The surface this nanobody covers is made almost entirely of loops, among them a C-terminal tail in which acidic and hydrophobic side chains lie close together. It belongs to a cupin type-2 domain-containing protein from Poribacteria bacterium, and the target sequence may be just one domain of that protein. Every structure and binding effect described here is computed, not measured.

Target: MTFGTVYINPGQANPRHMHPNCEEIIYILSGRCDHQLGDEWHALEAGMMLRIPRGVDHCARNTGWDAVRMIIAYSAPDRETIFYDD

Starting nanobody: EVQLVESGGGLVQAGGSLRLFCAASGFTVSNYWQAWLRQAPGKRREWVALINPRGKIYYADSVKDRFTISRDNAKNTVSLQMNSLKPEDTAIYFCARQRAPRDMLWGQGTQVTVSS

Backbone model:
Amino acid sequence: MTFGTVYINPGQANPRHMHPNCEEIIYILSGRCDHQLGDEWHALEAGMMLRIPRGVDHCARNTGWDAVRMIIAYSAPDRETIFYDD
Amino acid sequence: EVQLVESGGGLVQAGGSLRLFCAASGFTVSNYWQAWLRQAPGKRREWVALINPRGKIYYADSVKDRFTISRDNAKNTVSLQMNSLKPEDTAIYFCARQRAPRDMLWGQGTQVTVSS
Repeated sequence: MTFGTVYINPGQANPRHMHPNCEEIIYILSGRCDHQLGDEWHALEAGMMLRIPRGVDHCARNTGWDAVRMIIAYSAPDRETIFYDD
Repeated sequence: EVQLVESGGGLVQAGGSLRLFCAASGFTVSNYWQAWLRQAPGKRREWVALINPRGKIYYADSVKDRFTISRDNAKNTVSLQMNSLKPEDTAIYFCARQRAPRDMLWGQGTQVTVSS
């Protein structure tokens, strides 16, 4: 298992990516974002969670005025990350 | 100088097989993540198969048990054997090398069309 935190400044986004070897759970500590999950977009704010299945492309865009802070957990200790570069 | 070139695409009937090749120049394929991705018309690009420097291999669930990625270090190539092809496998197939965000190298793509 891998456990970590993510911080995204207002107006920023992480690159679209996926994890071929694990699933991911995110929990929003503060802020709000629009989170891509495959063909879907989810509006997330503090207290909400999202499960990201293995191999599903995703990214988070901070559409709010404050930083987004989130807790992330991966189901494997050796998380792999593959980017789409788009 | 540094590039990837795909080949082997074409038209094939459903149930058929096709083998794609990706030739690398200017770098050694075994030092990087190598990937096959595909993009069908009107769809976002999706991953298909991956091989990392240590030789660990991953497949998208939609192609698992039908597609096989392999690496030939002597020829500095990566290939994708595609068996039991379905019309939904129709796409442009891209070979890619990855190291970090915004540090990816893409080939030009090769068209695969599977007729029913």

Numbering is sequential along each chain and follows no antibody scheme. At the start, the binder's CDR3 lies along Thr81 to Asp85 of the target's tail, while CDR1 and CDR2 reach Glu80, Ile82 and Pro20. The binder's framework also takes part, with Trp47 resting on the target's Met18, Pro20 and Gly55. Each design is built on the running best and compared with it.

With p.Leu50Gln, p.Asn52Gln and p.Met104Leu, the binder is expected to bind less tightly. Before the change, CDR2's Leu50 rests on the target's Pro20 and Ile82, Asn52 grazes Glu80, and CDR3's Met104 lies against Phe83 and Asp85. The mutant cannot be placed reliably on the target. A polar glutamine may suit the hydrophobic Pro20 and Ile82 poorly, but any of the three mutations could be responsible.

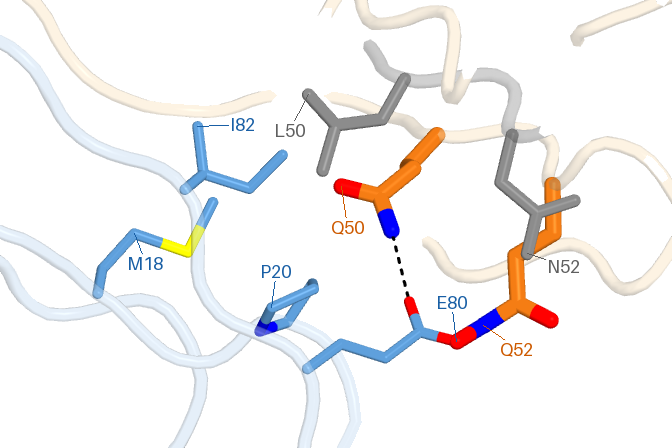
Mutations p.Leu50Gln and p.Asn52Gln, with old side chains in gray, new ones in orange, and the target's Met18, Pro20, Glu80 and Ile82 in blue. These views use one predicted model apiece and draw its polar contacts as dashes; the text counts only contacts that most of the models share.

Predicted binding under p.Trp33Lys, p.Asn52Arg and p.Pro101Met is preserved. CDR1's Trp33 lies against the target's Glu80 and Ile82, whereas lysine forms a salt bridge with Glu80 and a hydrogen bond to the Thr81 backbone. The binder's Arg52 also pairs with Glu80, and Met101 extends the proline's contact with target Phe83 to Pro15. However, the binder's Trp47 loses Gly55 and Leu50 loses Pro20, so gains and losses may cancel. The starting nanobody remains the running best.

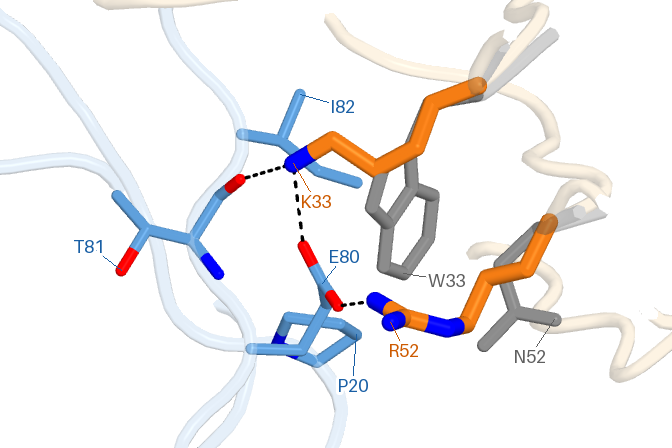
Mutations p.Trp33Lys and p.Asn52Arg beside target Pro20, Glu80, Thr81 and Ile82.

Engineered into the running best, p.Gln98Asp, p.Ala100Gly and p.Pro101Glu loosen predicted binding. In CDR3, Gln98 hydrogen-bonds to the target's backbone at Thr81 and Phe83, Ala100 has no lasting contact, and Pro101 touches Phe83. No dependable model of the new complex emerges. Aspartate's side chain cannot donate hydrogen bonds as glutamine's does, which may be part of the cost.

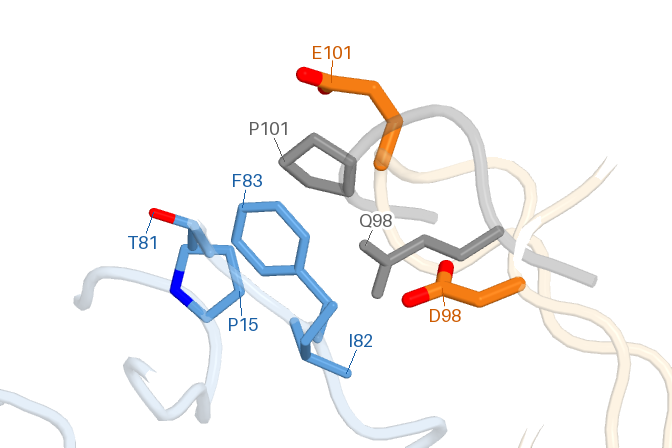
Mutations p.Gln98Asp and p.Pro101Glu beside target Pro15, Thr81, Ile82 and Phe83.

Here is the prediction for p.Tyr58Ile, p.Arg102Tyr and p.Met104Trp: binding is down. CDR2's Tyr58 covers the target's Pro20 and Asn21, while CDR3's Arg102 only brushes Asp85. Isoleucine removes a flat ring and tryptophan adds bulk beside target Phe83. Either could disturb the fit, but the mutant's position is too uncertain to tell.

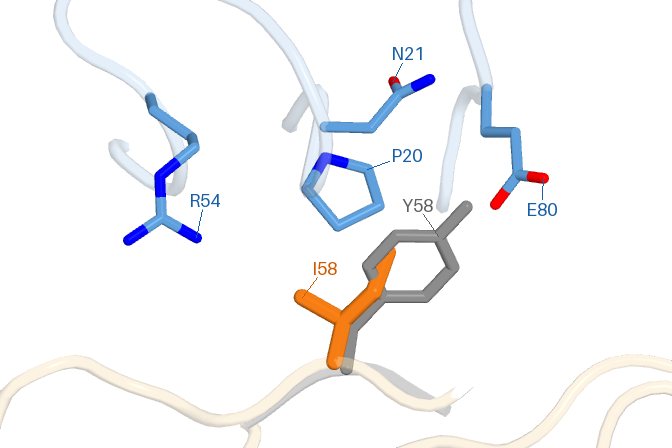
Mutation p.Tyr58Ile beside target Pro20, Asn21, Arg54 and Glu80.

With p.Tyr58Arg, p.Pro101Arg and p.Arg102Glu, the binder is expected to bind about as tightly. Its Arg58 only skims the target's Pro20 and Arg54, and Glu102 makes no lasting contact. Its Arg101 lies against both Pro15 and Phe83, perhaps offsetting the lost tyrosine packing. The running best is unchanged.

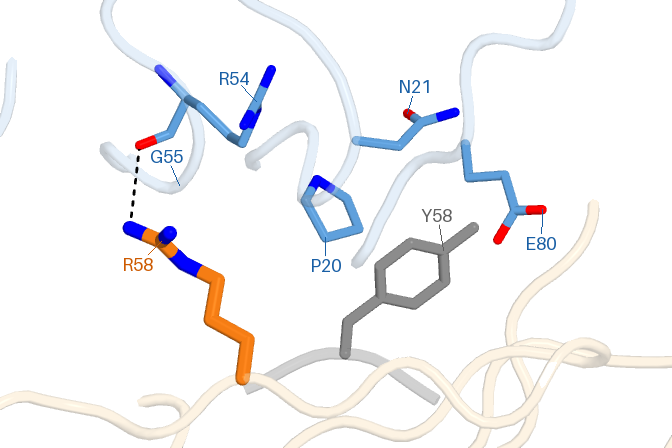
Mutation p.Tyr58Arg beside target Pro20, Asn21, Arg54, Gly55 and Glu80.

Predicted binding under p.Trp33Lys alone is improved. The lysine gives up tryptophan's packing for a salt bridge to the target's Glu80 and a hydrogen bond to the Thr81 backbone. Some framework contacts shift too, with the binder's Arg45 gaining a hydrogen bond to the Tyr84 backbone. A flexible, positive side chain seems to suit this acidic spot better than a large ring, and its two earlier companions apparently masked the benefit. This design becomes the running best.

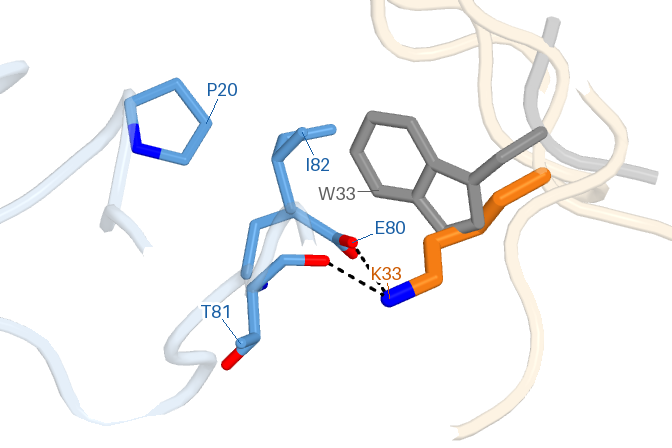
Mutation p.Trp33Lys beside target Pro20, Glu80, Thr81 and Ile82.

Introduced together, p.Gln98Phe, p.Ala100Ser and p.Met104Lys loosen modelled binding. The binder's Phe98 sits against target Ile82 and Phe83 but lacks glutamine's hydrogen bond to the Phe83 backbone. Ser100 grazes Phe83 as alanine does, and Lys104 gains a salt bridge with Asp85. Meanwhile the binder's Arg45 loses its hydrogen bonds to target Arg16 and Tyr84. The new charge pair apparently cannot make up for these losses.

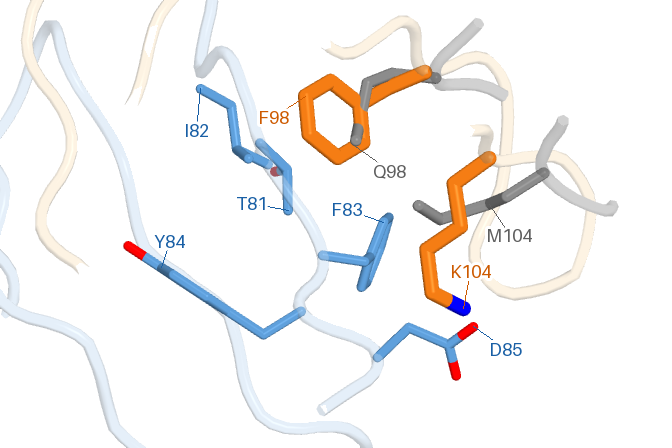
Mutations p.Met104Lys and p.Gln98Phe beside target Thr81, Ile82, Phe83, Tyr84 and Asp85.

The computed call for p.Leu50Pro, p.Lys56Arg and p.Met104Ile is that binding is up. The binder's Pro50 keeps leucine's contact with target Ile82 but drops Glu80, and Ile104 takes over methionine's place on Phe83 and Asp85. CDR2's position 56, which initially paired with target Asp78, has no lasting contact as either lysine or arginine here. Nearby, the binder's Lys33 settles onto Ile82, and Trp47 leaves Ile82 and regains its hydrogen bond to the Gly55 backbone. Better seating of these neighbours may explain the gain, though no single mutation can claim it. All three are carried forward.

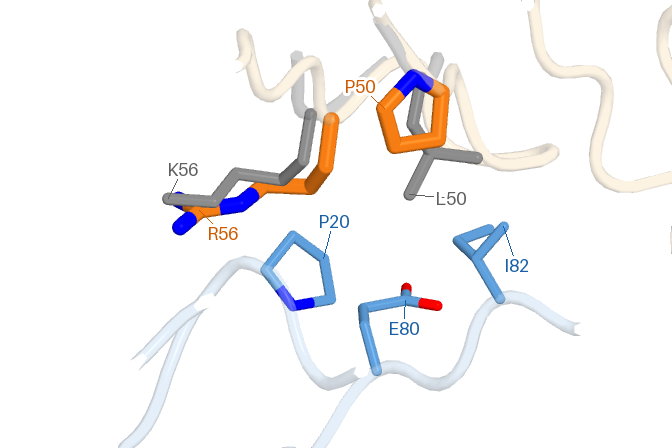
Mutations p.Leu50Pro and p.Lys56Arg beside target Pro20, Glu80 and Ile82.

With p.Pro101Ile, the binder is expected to bind about as tightly. Proline by now touches both Pro15 and Phe83 of the target, and isoleucine does the same. This hydrophobic patch seems to accept either, and the running best keeps its proline.

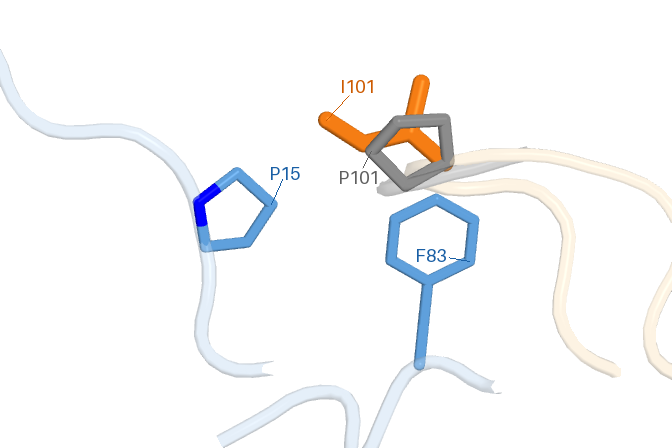
Mutation p.Pro101Ile beside target Pro15 and Phe83.

Modelled binding under p.Ala100Glu is preserved. Alanine and glutamate both only brush the target's Phe83, so the added charge finds no partner. The mutation is not kept.

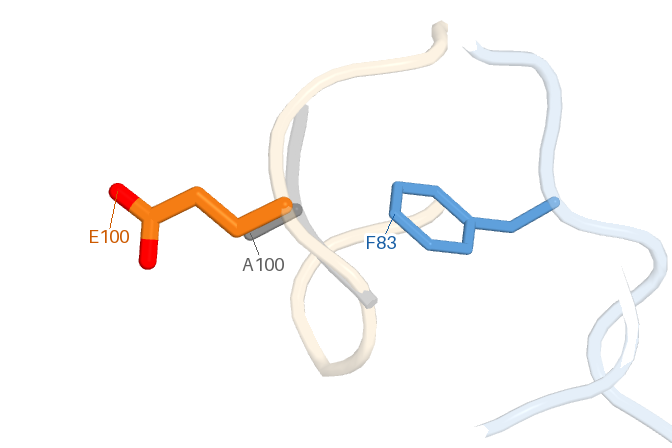
Mutation p.Ala100Glu beside target Phe83.

Engineered into the running best, p.Gln98Phe is predicted to loosen binding sharply. Glutamine lies against the target's Ile82 and hydrogen-bonds to the Phe83 backbone, while the phenylalanine design has no credible bound position. This mutation stands alone, so the cost belongs to position 98. The likely lesson is that a bulky ring cannot replace an amide that bonds to the target's backbone, even among hydrophobic neighbours.

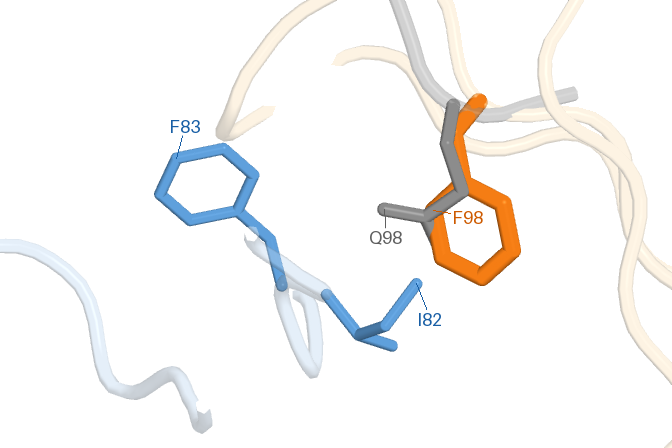
Mutation p.Gln98Phe beside target Ile82 and Phe83.

Here is the prediction for p.Tyr58Asn, p.Ala100Pro and p.Pro101Leu: binding is far down. The binder's Tyr58 now spans target Pro20, Asn21 and Glu80, and positions 100 and 101 sit by Phe83. The new complex cannot be modelled with confidence. Asparagine may cover too little surface, or moving the proline may reshape CDR3.

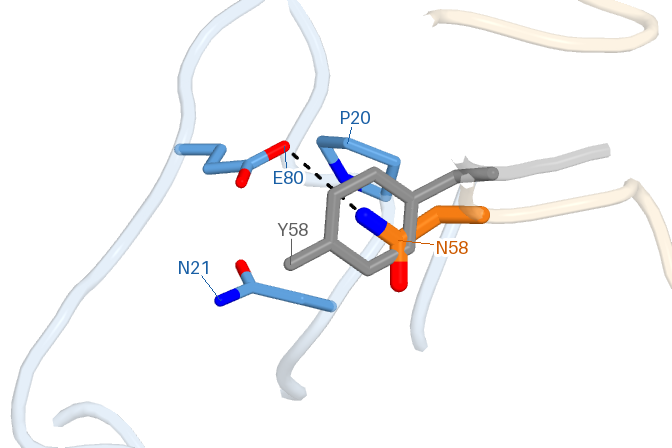
Mutation p.Tyr58Asn beside target Pro20, Asn21 and Glu80.

With p.Lys33Tyr, p.Tyr58Phe and p.Arg102Gln, the binder is expected to bind much less tightly. Its Tyr33 hydrogen-bonds to target Glu80 and touches Ile82, but the salt bridge and the bond to Thr81 are gone. Phe58 keeps the tyrosine's contacts, and position 102 has no lasting contact before or after. The framework also loses contacts with target Arg16 and Tyr84. Removing the lysine is a plausible cause, although this design does not isolate it.

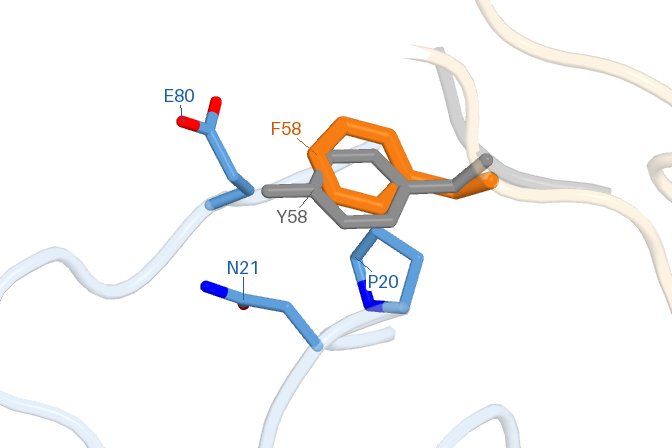
Mutation p.Tyr58Phe beside target Pro20, Asn21 and Glu80.

Predicted binding under p.Asn52Arg, p.Tyr58Phe and p.Arg102Thr is severely impaired. The binder's Asn52 and Tyr58 both border target Glu80, while Arg102 has no steady partner. The mutant finds no reliable placement. Arginine at 52 might crowd Lys33 around Glu80, but that pair appeared earlier in a design that held level, so the cause remains open.

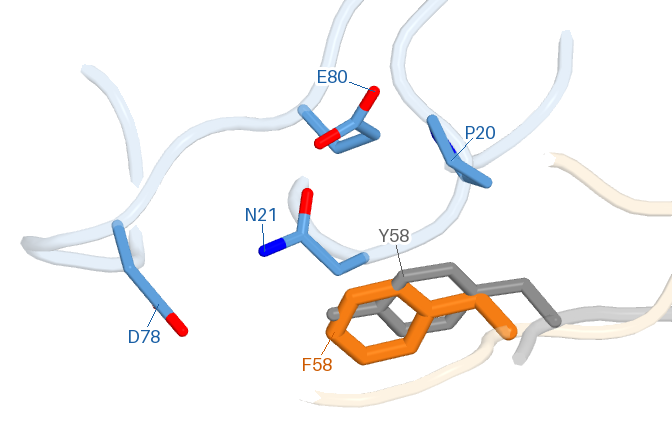
Mutation p.Tyr58Phe beside target Pro20, Asn21, Asp78 and Glu80.

Added to the running best, p.Asn52His, p.Tyr59Asp and p.Arg102Tyr greatly loosen computed binding. The original residues have little direct hold: Asn52 grazes target Glu80, CDR2's Tyr59 grazes Arg54, and Arg102 makes no lasting contact. With no trustworthy model of the mutant complex, the contacts do not explain so large a loss.

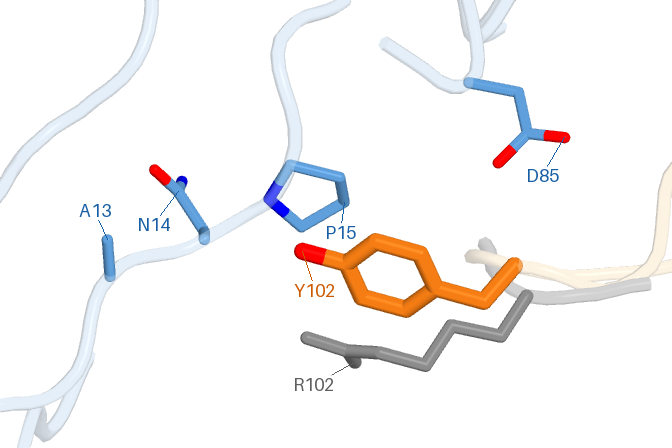
Mutation p.Arg102Tyr with target Ala13, Asn14, Pro15 and Asp85.

The computed call for p.Lys33His, p.Pro50Gly and p.Gln98Tyr is that binding is far down. All three binder positions touch the target's Ile82, and the mutant's placement is uncertain. Histidine is mostly uncharged, making it a weaker partner for target Glu80, glycine has no side chain to pack, and tyrosine again puts a ring at 98. Each could contribute.

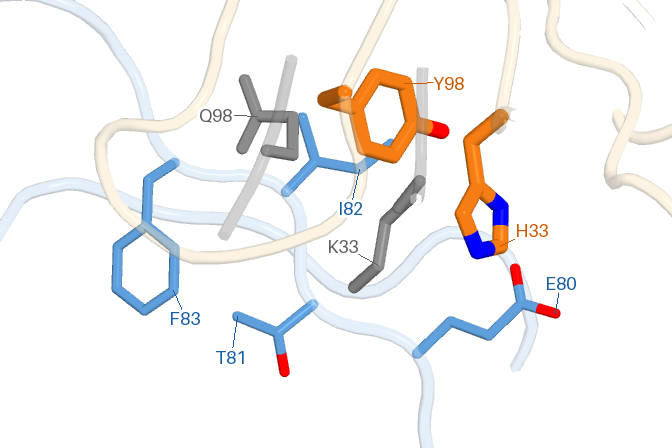
Mutations p.Gln98Tyr and p.Lys33His beside target Glu80, Thr81, Ile82 and Phe83.

With p.Ala100Asp, the binder is expected to bind less tightly. Aspartate skims the target's Phe83 just as alanine does, so the contacts give no reason. Charge alone is an unlikely cause, since glutamate is tolerated here, but the shorter side chain may affect the shape of CDR3.

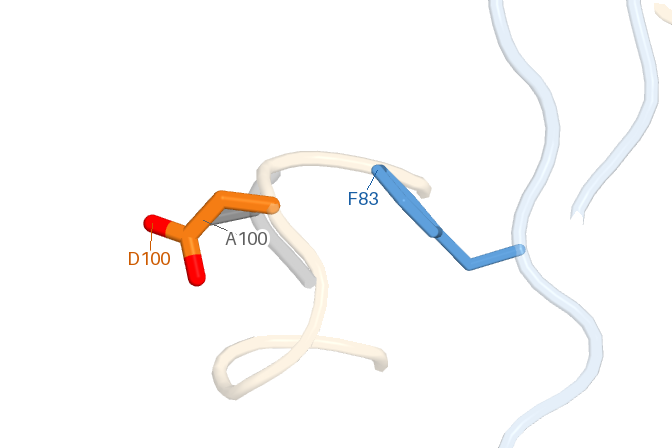
Mutation p.Ala100Asp beside target Phe83.

Predicted binding under p.Arg99Glu, p.Ala100Ser and p.Pro101Ile is improved. Neither side chain at CDR3's position 99 has a lasting contact, Ser100 still only brushes target Phe83, and Ile101 keeps Pro15 and Phe83. The contacts therefore leave the gain unexplained. Isoleucine was neutral alone, which suggests a role for the other mutations or for the combination. All three are kept.

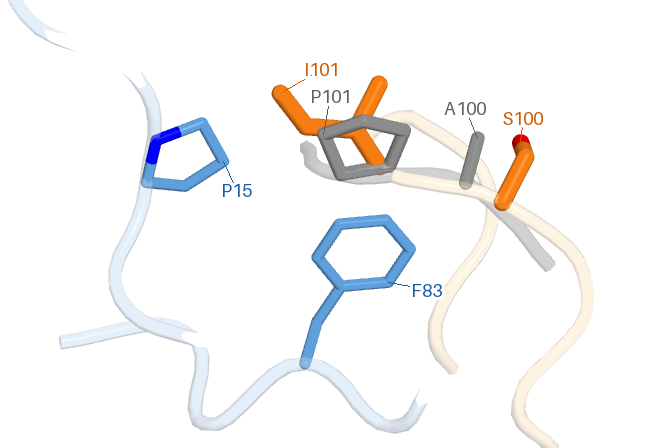
Mutations p.Pro101Ile and p.Ala100Ser beside target Pro15 and Phe83.

That design is the best overall, with a confidently modelled interface and predicted binding far better than at the start. It carries p.Trp33Lys, p.Leu50Pro, p.Lys56Arg, p.Arg99Glu, p.Ala100Ser, p.Pro101Ile and p.Met104Ile.

Final nanobody: EVQLVESGGGLVQAGGSLRLFCAASGFTVSNYKQAWLRQAPGKRREWVAPINPRGRIYYADSVKDRFTISRDNAKNTVSLQMNSLKPEDTAIYFCARQESIRDILWGQGTQVTVSS

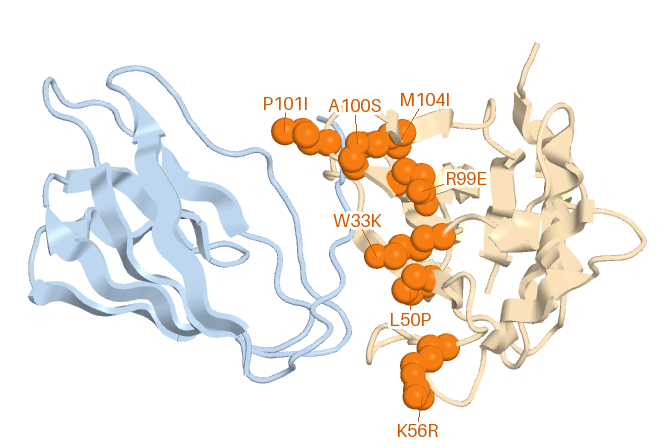
The whole final complex, with the target in pale blue, the binder in pale orange, and side chains that differ from the start as orange spheres.

Against this target, the predictions favor a binder that grips the tail through both polar bonds and packing. The clearest preferences are lysine at binder position 33, pairing with target Glu80 and bonding to the Thr81 backbone, and glutamine at 98, bonding to the Phe83 backbone. Around them, the best design uses nonpolar side chains of modest size: Pro50 on target Pro20 and Ile82, Ile101 on Pro15 and Phe83, and Ile104 on Phe83 and Asp85. It also retains Asn52, hydrogen-bonded to target Glu80, and Tyr58 over Pro20 and Asn21, although neither was varied alone.

The framework, never mutated, supplies much of the rest. The binder's Leu37, Trp47 and Trp106 lie against target Tyr84, and Trp47 also covers Met18, Pro20 and Gly55. Its Arg45 hydrogen-bonds to target Arg16 and Tyr84, Arg44 pairs with Asp39 and Asp57, and Asp61 pairs with Arg54.

The predictions argue against phenylalanine at binder position 98 and aspartate at 100 and, less directly, against other replacements for Gln98 or a ring in place of Lys33. They also caution against judging by one attractive contact, since the designs that add a salt bridge from binder position 52 or 104 show no net gain.